A nanobody against a hemerythrin domain, swap by swap

The residue to get to know first is a phenylalanine on one of the target's helices, surrounded by glycines, glutamates and arginines. It offers a hydrophobic ring in an otherwise highly charged neighborhood. The target is a hemerythrin domain-containing protein from an Acidobacteriota bacterium, and the binder is a nanobody. All structures here are models, and every verdict on binding is a prediction from the modeled interface rather than a measurement.

Target: MFLQHQELLLRFELGRAASRLNEYEIELKAHMKVEEELLMPVYRRAGRIEGGPPEFFTGEHERMLSLLGKFQIAIGDLKPGQSDLPRRIIRIFDEEAVYKSLCEHHEERERNIFFPALDRVTEEDERRELVARSLGANPSIRGNFDSLTDAGAK

Starting nanobody: DVQLVESGGGLVQPGGSLRLSCAASGDIFDVFYMGWYRQAPGKQRELVATISSSGGIDYADSVKGRFTISRDNAKNTVYLQMNSLRPEDTAVYYCNAAFWTRRDILEDYWGQGTLVTVSS

Predicted starting complex, target first:
């Protein structure tokens, strides 16, 4: 999904690139809303976990959104026909590499700490209902639960 | 690398007070969170207090009203004022701090600990 706006930038389809990144951000915010509003209260039952205080996850979300805001501004400043357009796009990709690294680290923390803790603090019926509510709020979050549902090997 | 150095531990009588300090030094880019944990002999390490970069504070229930966390941003130093100390507060107190790296990765560090003994 994130790569799609970069592919459009490479084709100099600037308006479509900006639109795709905006769609990505909207979906990301909906994903974060499920995590923060539905999953985080359950996660807090585990108590504070080394390397995984709740503030780490919400702090990473805030940093990701801040970076996306900067990319939207930078893409919005691009104009068709600029002689340095390829170089401007390359500079945006350099900054977006930082965002990709943050996402990777954040997903690692979720996989290694957040979702295993949800498993430990929920009963099987509660866990199934939590997943169903989360998918009802945002169906695109399904992939995040694949390891959780099968990782019930306690 | 970042180093955390605690100070201010010692022996104190029940009802007494101590103030712990933790100074962060090294390659500090963007402070996210600082706090205190403690570990009594034979027990698991437990949270005491945290303070975020935005000033949000969290305390363990066992220390609320007796301990106060504060921070000096200019010195990258966190303090724990411990009042009305009880024998149950006897532990090694560890500083924990999280920083953003220049690559926007959130990393945390631990100090070596400072001993607090509350005894008659």
């Amino acid at each position: 999904m994130f790569l799609q706006h970069q592919e459009l930038l490479l084709r100099f389809e600037l308006g479509r690139a900006a639109s795709r990144l905006n769609e990505y951000e909207i979906e990301l915010k909906a994903h974060m809303k499920v995590e923060e509003e539905l999953l985080m209260p359950v996660y807090r039952r585990a108590g504070r976990i080394e390397g995984g205080p709740p503030e780490f996850f919400t702090g990473e979300h805030e940093r990701m959104l801040s970076l996306l805001g900067k990319f939207q501004i930078a893409i919005g400043d691009l104009k068709p026909g600029q002689s340095d357009l390829p170089r401007r796009i390359i500079r945006i990709f350099d900054e977006e590499a930082v965002y990709k690294s943050l996402c990777e680290h954040h997903e690692e923390r979720e996989r290694n700490i957040f979702f295993p803790a949800l498993d430990r603090v929920t009963e099987e019926d509660e866990r199934r209902e939590l997943v169903a509510r989360s998918l009802g709020a945002n169906p695109s979050i399904r992939g995040n639960f694949d390891s959780l549902t099968d990782a019930g090997a306690k | 690398d970042v180093q955390l150095v605690e100070s201010g531990g010692g022996l104190v009588q029940p009802g007494g007070s101590l103030r712990l300090s933790c100074a962060a030094s090294g390659d500090i880019f963007d402070v996210f969170y600082m706090g205190w944990y403690r570990q009594a002999p034979g027990k698991q390490r437990e949270l005491v207090a945290t303070i975020s970069s935005s000033g949000g504070i969290d305390y363990a229930d066992s220390v609320k009203g007796r301990f106060t966390i504060s921070r000096d941003n200019a010195k990258n130093t966190v303090y724990l004022q411990m009042n009305s100390l009880r024998p149950e507060d006897t532990a090694v107190y560890y500083c924990n701090a999280a920083f953003w790296t220049r690559r926007d990765i959130l990393e945390d560090y631990w100090g070596q600990g400072t001993l607090v003994t509350v005894s008659s």

Numbering is sequential along each chain, not by an antibody scheme. The phenylalanine is target F56, and binder F32, Y33, A98, L106 and D108 start out against it. Each candidate is built on the best design so far and compared with it, and swaps carry forward only when the prediction improves.

Should D104G/L106Q be made, both in CDR3, predicted recognition of the target deteriorates. Binder D104 starts with a salt bridge to target R63 and contact with V98, while binder L106 rests on target F56 and hydrogen-bonds through its backbone to H105 and R109. The variant has no reliable pose, so its contacts cannot be read. A polar amide may be a poor partner for the ring, but this pair cannot separate the swaps.

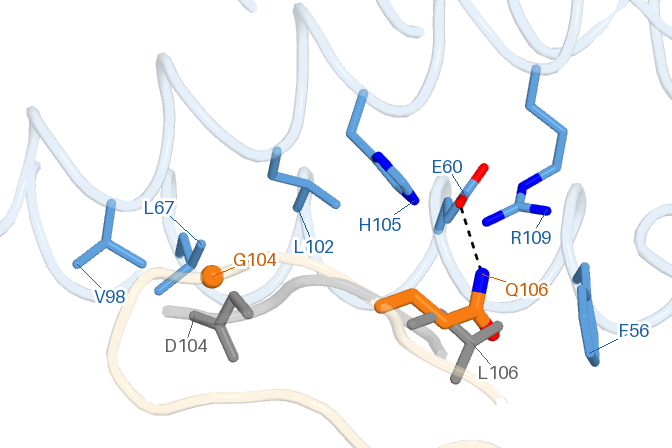
D104G/L106Q near target F56, V98, H105 and R109, with old side chains gray, new ones orange and target residues blue. Here and below, any dashes link polar atoms that lie close in one sampled model; the discussion ignores those that don't recur across predictions.

Predicted affinity following L106Y alone turns out much lower. The model can no longer place the binder with confidence. Tyrosine is longer and more rigid than leucine, so I infer that it fits poorly beside target F56 and may displace the backbone that reaches H105 and R109.

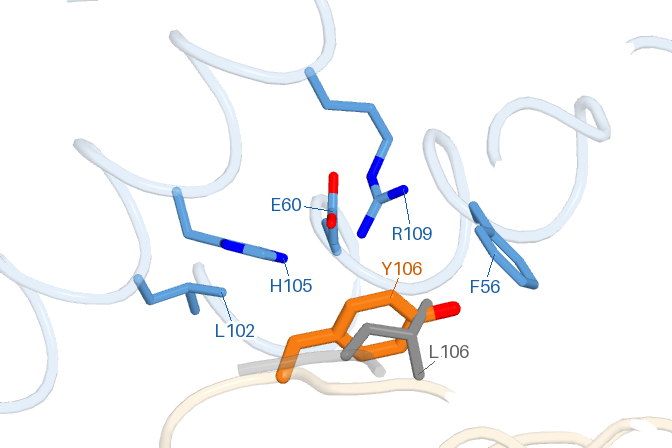
L106Y with target F56, E60, L102, H105 and R109.

When introduced into CDR3, L106M/D108W impairs predicted binding. Both original side chains lie against target F56, and no dependable pose replaces that arrangement. Methionine stays hydrophobic but lacks leucine's branch, and tryptophan is far bulkier than aspartate. Either could spoil the fit.

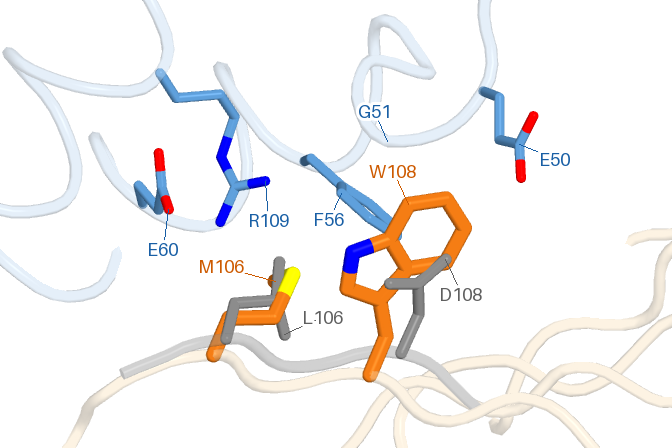
L106M/D108W with target E50, G51, F56 and R109.

The D30E/L106P variant's predicted affinity is lower than that of the best design so far. Binder D30, in CDR1, forms a salt bridge with target R63, and glutamate keeps that charge. Proline restricts the CDR3 backbone and removes its amide hydrogen just where the loop bonds to the target. That makes it my suspect, though the pose is too uncertain to check.

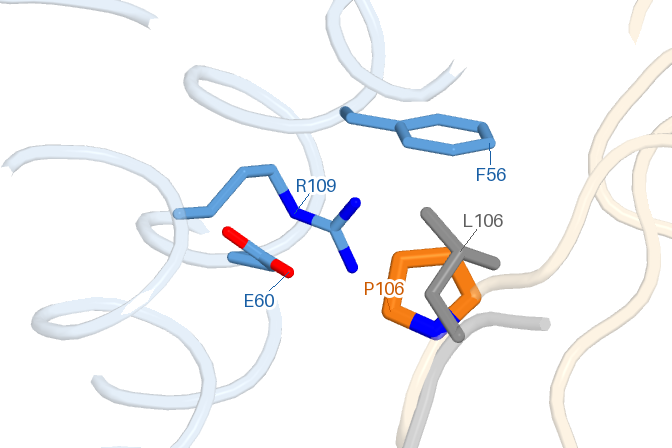
L106P with target F56, E60 and R109.

In the L106T/D108I variant, predicted recognition is poorer. Both residues touching target F56 become beta-branched, one shorter and more polar than before, the other stripped of its charge. The model settles on no convincing complex, so the cost cannot be divided between them.

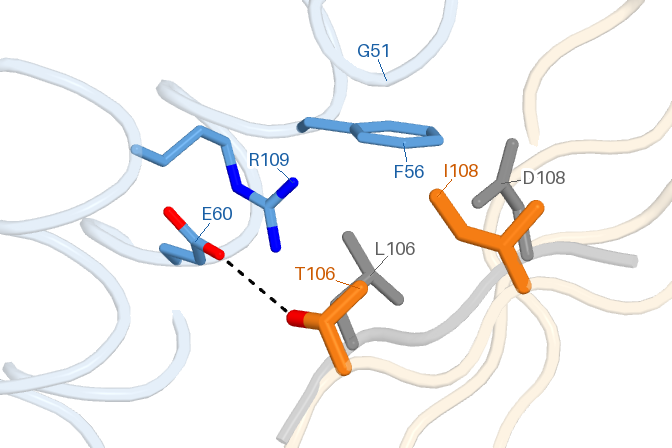
L106T/D108I with target G51, F56, E60 and R109.

With F32Y/L106K, recognition is expected to deteriorate. Binder F32, in CDR1, lies across target E55, F56 and G59, and tyrosine adds only a hydroxyl. Lysine puts a positive charge where leucine meets the ring, near target R109. That looks like the harsher change, but there is no trustworthy pose to confirm it.

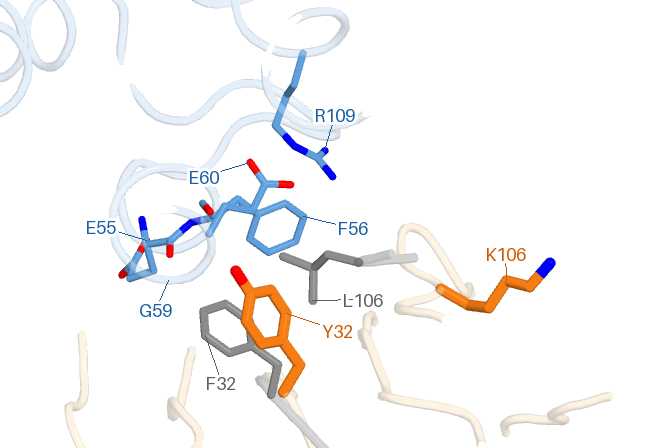
F32Y/L106K, laid onto the earlier design's pose, with target E55, F56, G59 and R109.

Computed affinity following F32N/W100F comes out about the same. Binder N32 gives up target F56 and G59 but stays against E55 and hydrogen-bonds to its backbone. In CDR3, F100 keeps tryptophan's contacts with target E60 and R63 and loses G59. Binder framework residue Y37 gains a hydrogen bond to target R48, while binder L106 loses its bond to target H105 and binder W110 stops leaning on target E50. Gains and losses plausibly cancel.

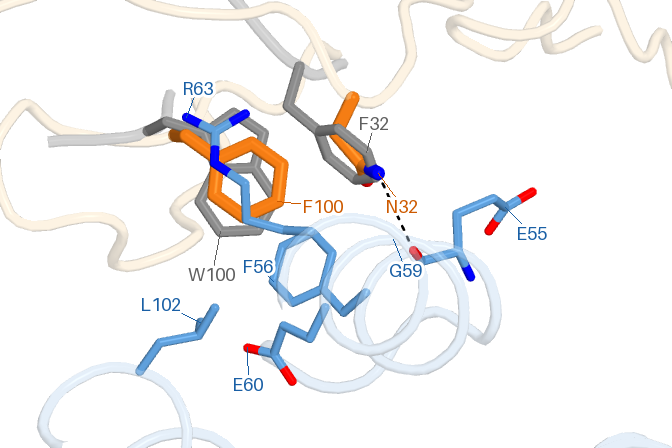
F32N/W100F with target E55, F56, G59, E60 and R63.

Introducing D108G has little effect on predicted binding. Aspartate rests on target F56, whereas glycine only grazes it. Again binder Y37 bonds to target R48, and binder L106 lets go of target H105. The aspartate apparently contributes little, which is reasonable for a carboxylate against a hydrophobic ring.

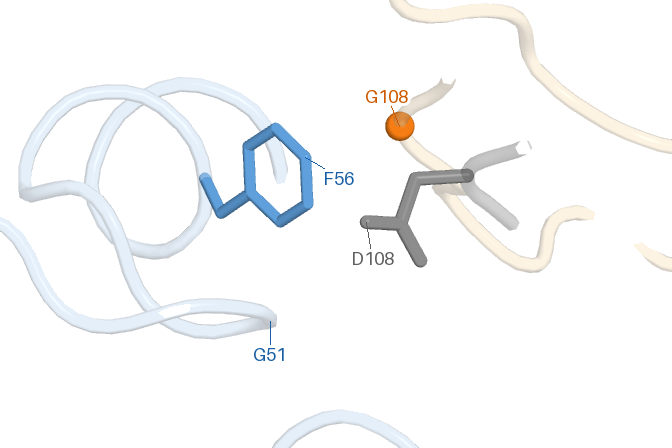
D108G with target G51 and F56.

The D30T variant's modeled affinity is roughly that of the best design so far. The salt bridge to target R63 disappears and threonine finds no lasting partner, while binder I105 picks up contact with target S101. The bridge seems dispensable here, perhaps because binder D104 also pairs with that arginine.

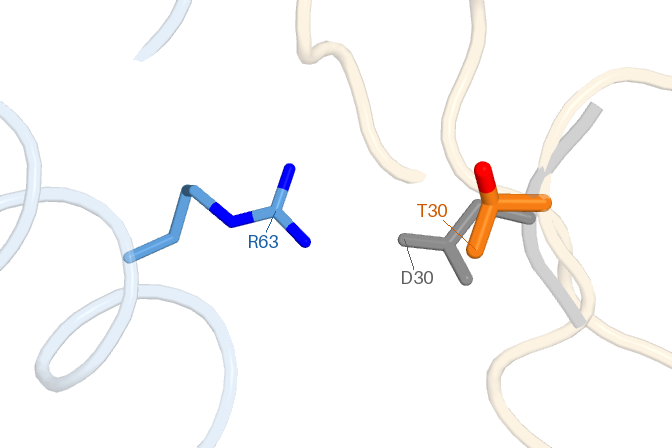
D30T with target R63.

In the D104G variant, predicted recognition is better, making this the best design so far. The swap removes a salt bridge to target R63 and leaves only glancing contact with V98 and L102, while binder Y37 gains its bond to target R48. That bond also appears in neutral candidates, so the contacts do not really explain the gain. Glycine may relax the loop, or spare a charge from sitting against hydrophobic residues. The result also points to L106Q as the liability in the first candidate.

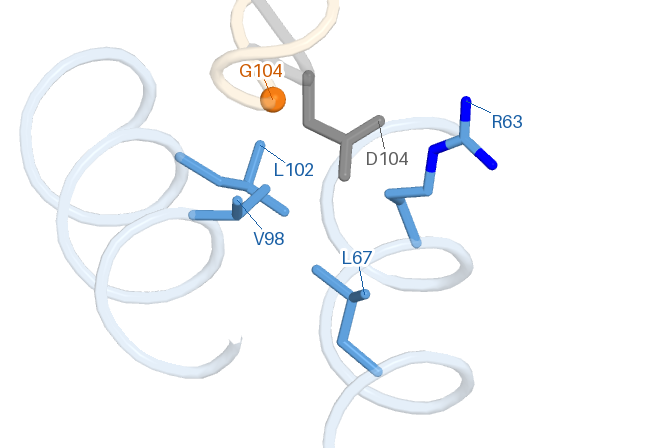
D104G with target R63, L67, V98 and L102.

Should D30Y/L106N be added, predicted recognition deteriorates sharply. Tyrosine cannot keep the salt bridge to target R63, and asparagine replaces a leucine now touching both target F56 and E60. No credible pose emerges. Since D30T earlier shed the bridge harmlessly, I suspect the polar residue at binder 106, though tyrosine's bulk could matter too.

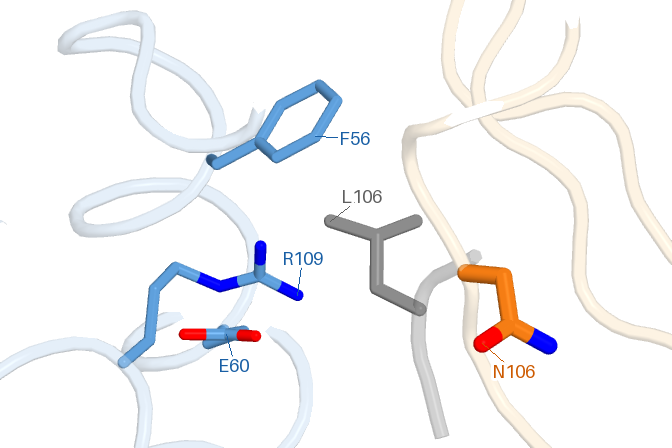
L106N, laid onto the earlier design's pose, with target F56, E60 and R109.

Modeled affinity following W100I/L106Y turns out far lower. Binder W100 now spans target G59, E60, R63 and L102, a broad surface that isoleucine is unlikely to cover. The binder's position becomes uncertain, but L106Y does that unaided on the starting design, so we learn little about W100I.

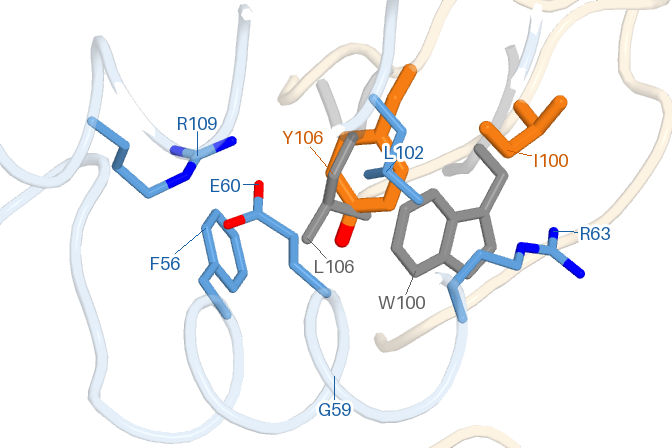
W100I/L106Y, laid onto the earlier design's pose, with target F56, G59, E60, R63 and L102.

When introduced into CDR3, A98V/R103Y severely impairs predicted binding. Binder A98 sets its methyl against target F56, and binder R103 hydrogen-bonds through its backbone to target S101. The variant has no well-defined pose. Valine might crowd the ring, or tyrosine might reshape the loop, and neither is tested alone.

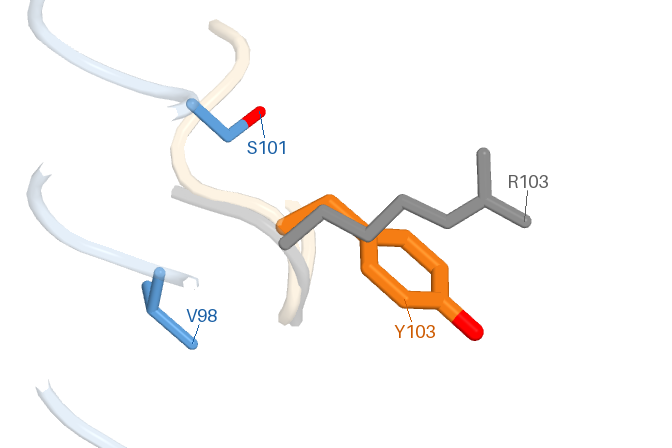
R103Y with target V98 and S101.

The F32Y/D108E variant's predicted affinity is much higher, and it becomes the best design so far. Binder Y32 leaves target F56 but keeps E55 and G59, adding a hydrogen bond to the E55 backbone. Binder E108 still lies on target F56, and now forms a salt bridge with R48 and a hydrogen bond to the G51 backbone. Glutamate's extra methylene presumably lets it touch the ring while carrying the charge to polar partners. Binder W110 also settles against target R48, and binder L106 loses its bond to target H105. The credit belongs to the pair, which also suggests that lysine was the trouble in F32Y/L106K.

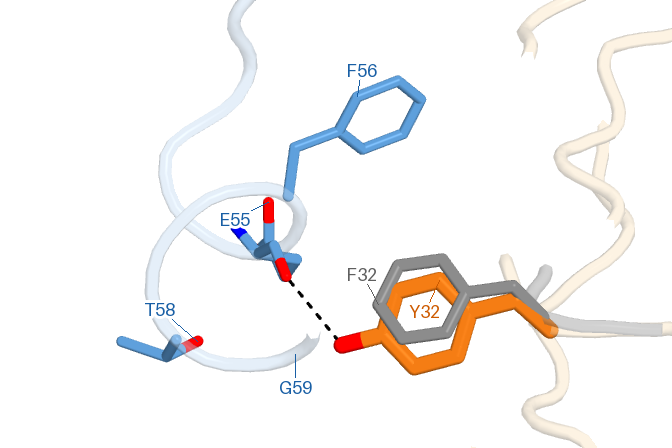
F32Y with target E55, F56, T58 and G59.

In the D30E/D58E variant, predicted recognition is better, so both swaps join the best design so far. Binder E30 keeps the salt bridge to target R63. Binder D58, in CDR2, originally paired with target R48, but by now it has no stable contact, and neither does E58. Binder Y33 loses a hydrogen bond to target R48. These contacts leave the improvement unexplained.

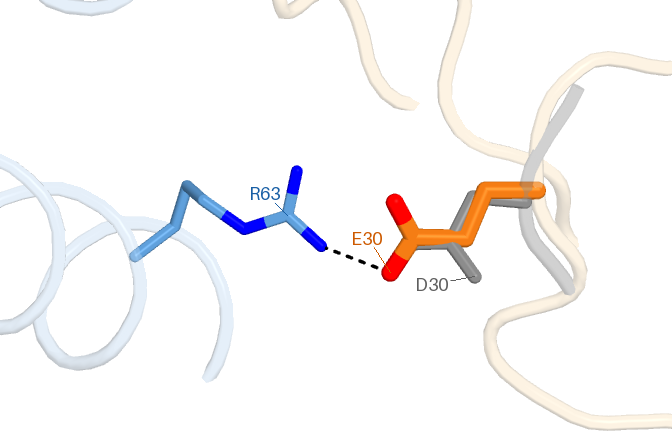
D30E with target R63.

If S52L/A98G is made, recognition is predicted to deteriorate greatly. Neither serine nor leucine at binder 52, in CDR2, holds a contact here. Glycine at binder 98 removes the methyl and hardly reaches target F56. A gap beside the ring or a looser CDR3 could explain the drop, although S52L may share the blame.

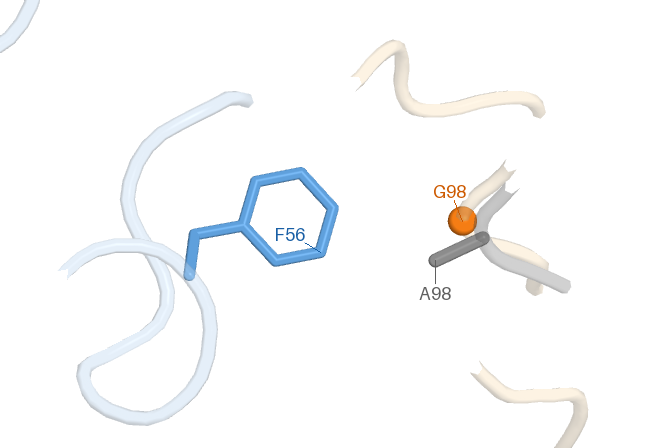
A98G with target F56.

Predicted affinity following S52L/G56S, both in the binder's CDR2, turns out lower. This time binder L52 reaches target E55, while binder 56 stays out of contact before and after. Binder E58 ends up near the like-charged target E55. Target R48 loses its salt bridge with binder E108 and its packing with Y37 and W110, the latter bonding to target E50 instead. The swaps seem to shift the binder at the expense of the network around that arginine.

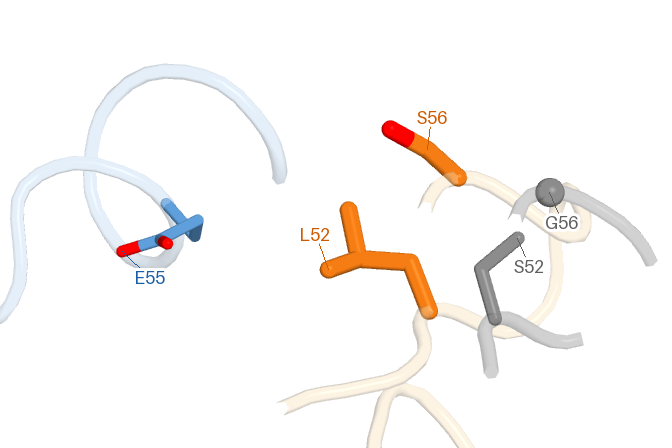
S52L/G56S with target E55.

The best design overall carries D30E/F32Y/D58E/D104G/D108E. It has a confidently modeled interface and is predicted to bind far better than the start.

Final nanobody: DVQLVESGGGLVQPGGSLRLSCAASGDIFEVYYMGWYRQAPGKQRELVATISSSGGIEYADSVKGRFTISRDNAKNTVYLQMNSLRPEDTAVYYCNAAFWTRRGILEEYWGQGTLVTVSS

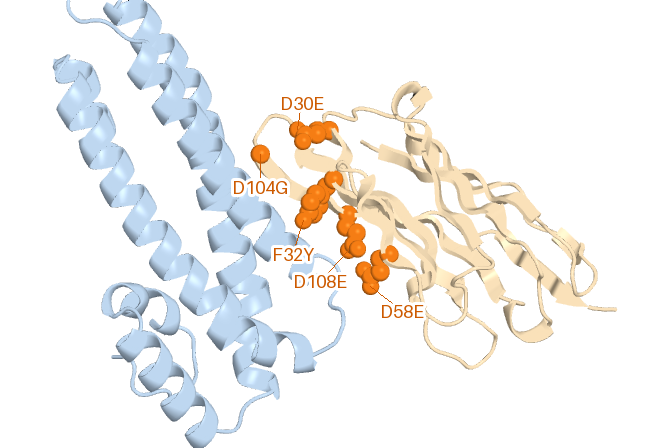
The final complex, with the target pale blue, the binder pale orange and side chains that differ from the start as orange spheres.

So what does this target want? The predictions favor a close fit around target F56, supplied by binder Y33, A98, L106 and E108. Keep leucine at binder 106, with its backbone bonded to target R109: every candidate replacing it fares worse, though only tyrosine is tested alone. Alanine looks safest at binder 98, where both larger and smaller residues appear in heavily penalized pairs.

Around that core, the models favor glutamate at binder 108 reaching target R48 and G51, together with tyrosine at binder 32 bonding to the target E55 backbone. Binder Y37 and W110 complete the contacts with target R48. They also favor keeping an aromatic at binder 100 over target E60 and R63, and glycine at binder 104, between R103 and I105, which meet target S101 and H105. Glutamates at binder 30 and 58 help as a pair, but salt bridges to target R63 look negotiable. Avoid reshaping the side chains at binder 98 and 106, and be wary of added CDR2 bulk that may pull the binder off target R48.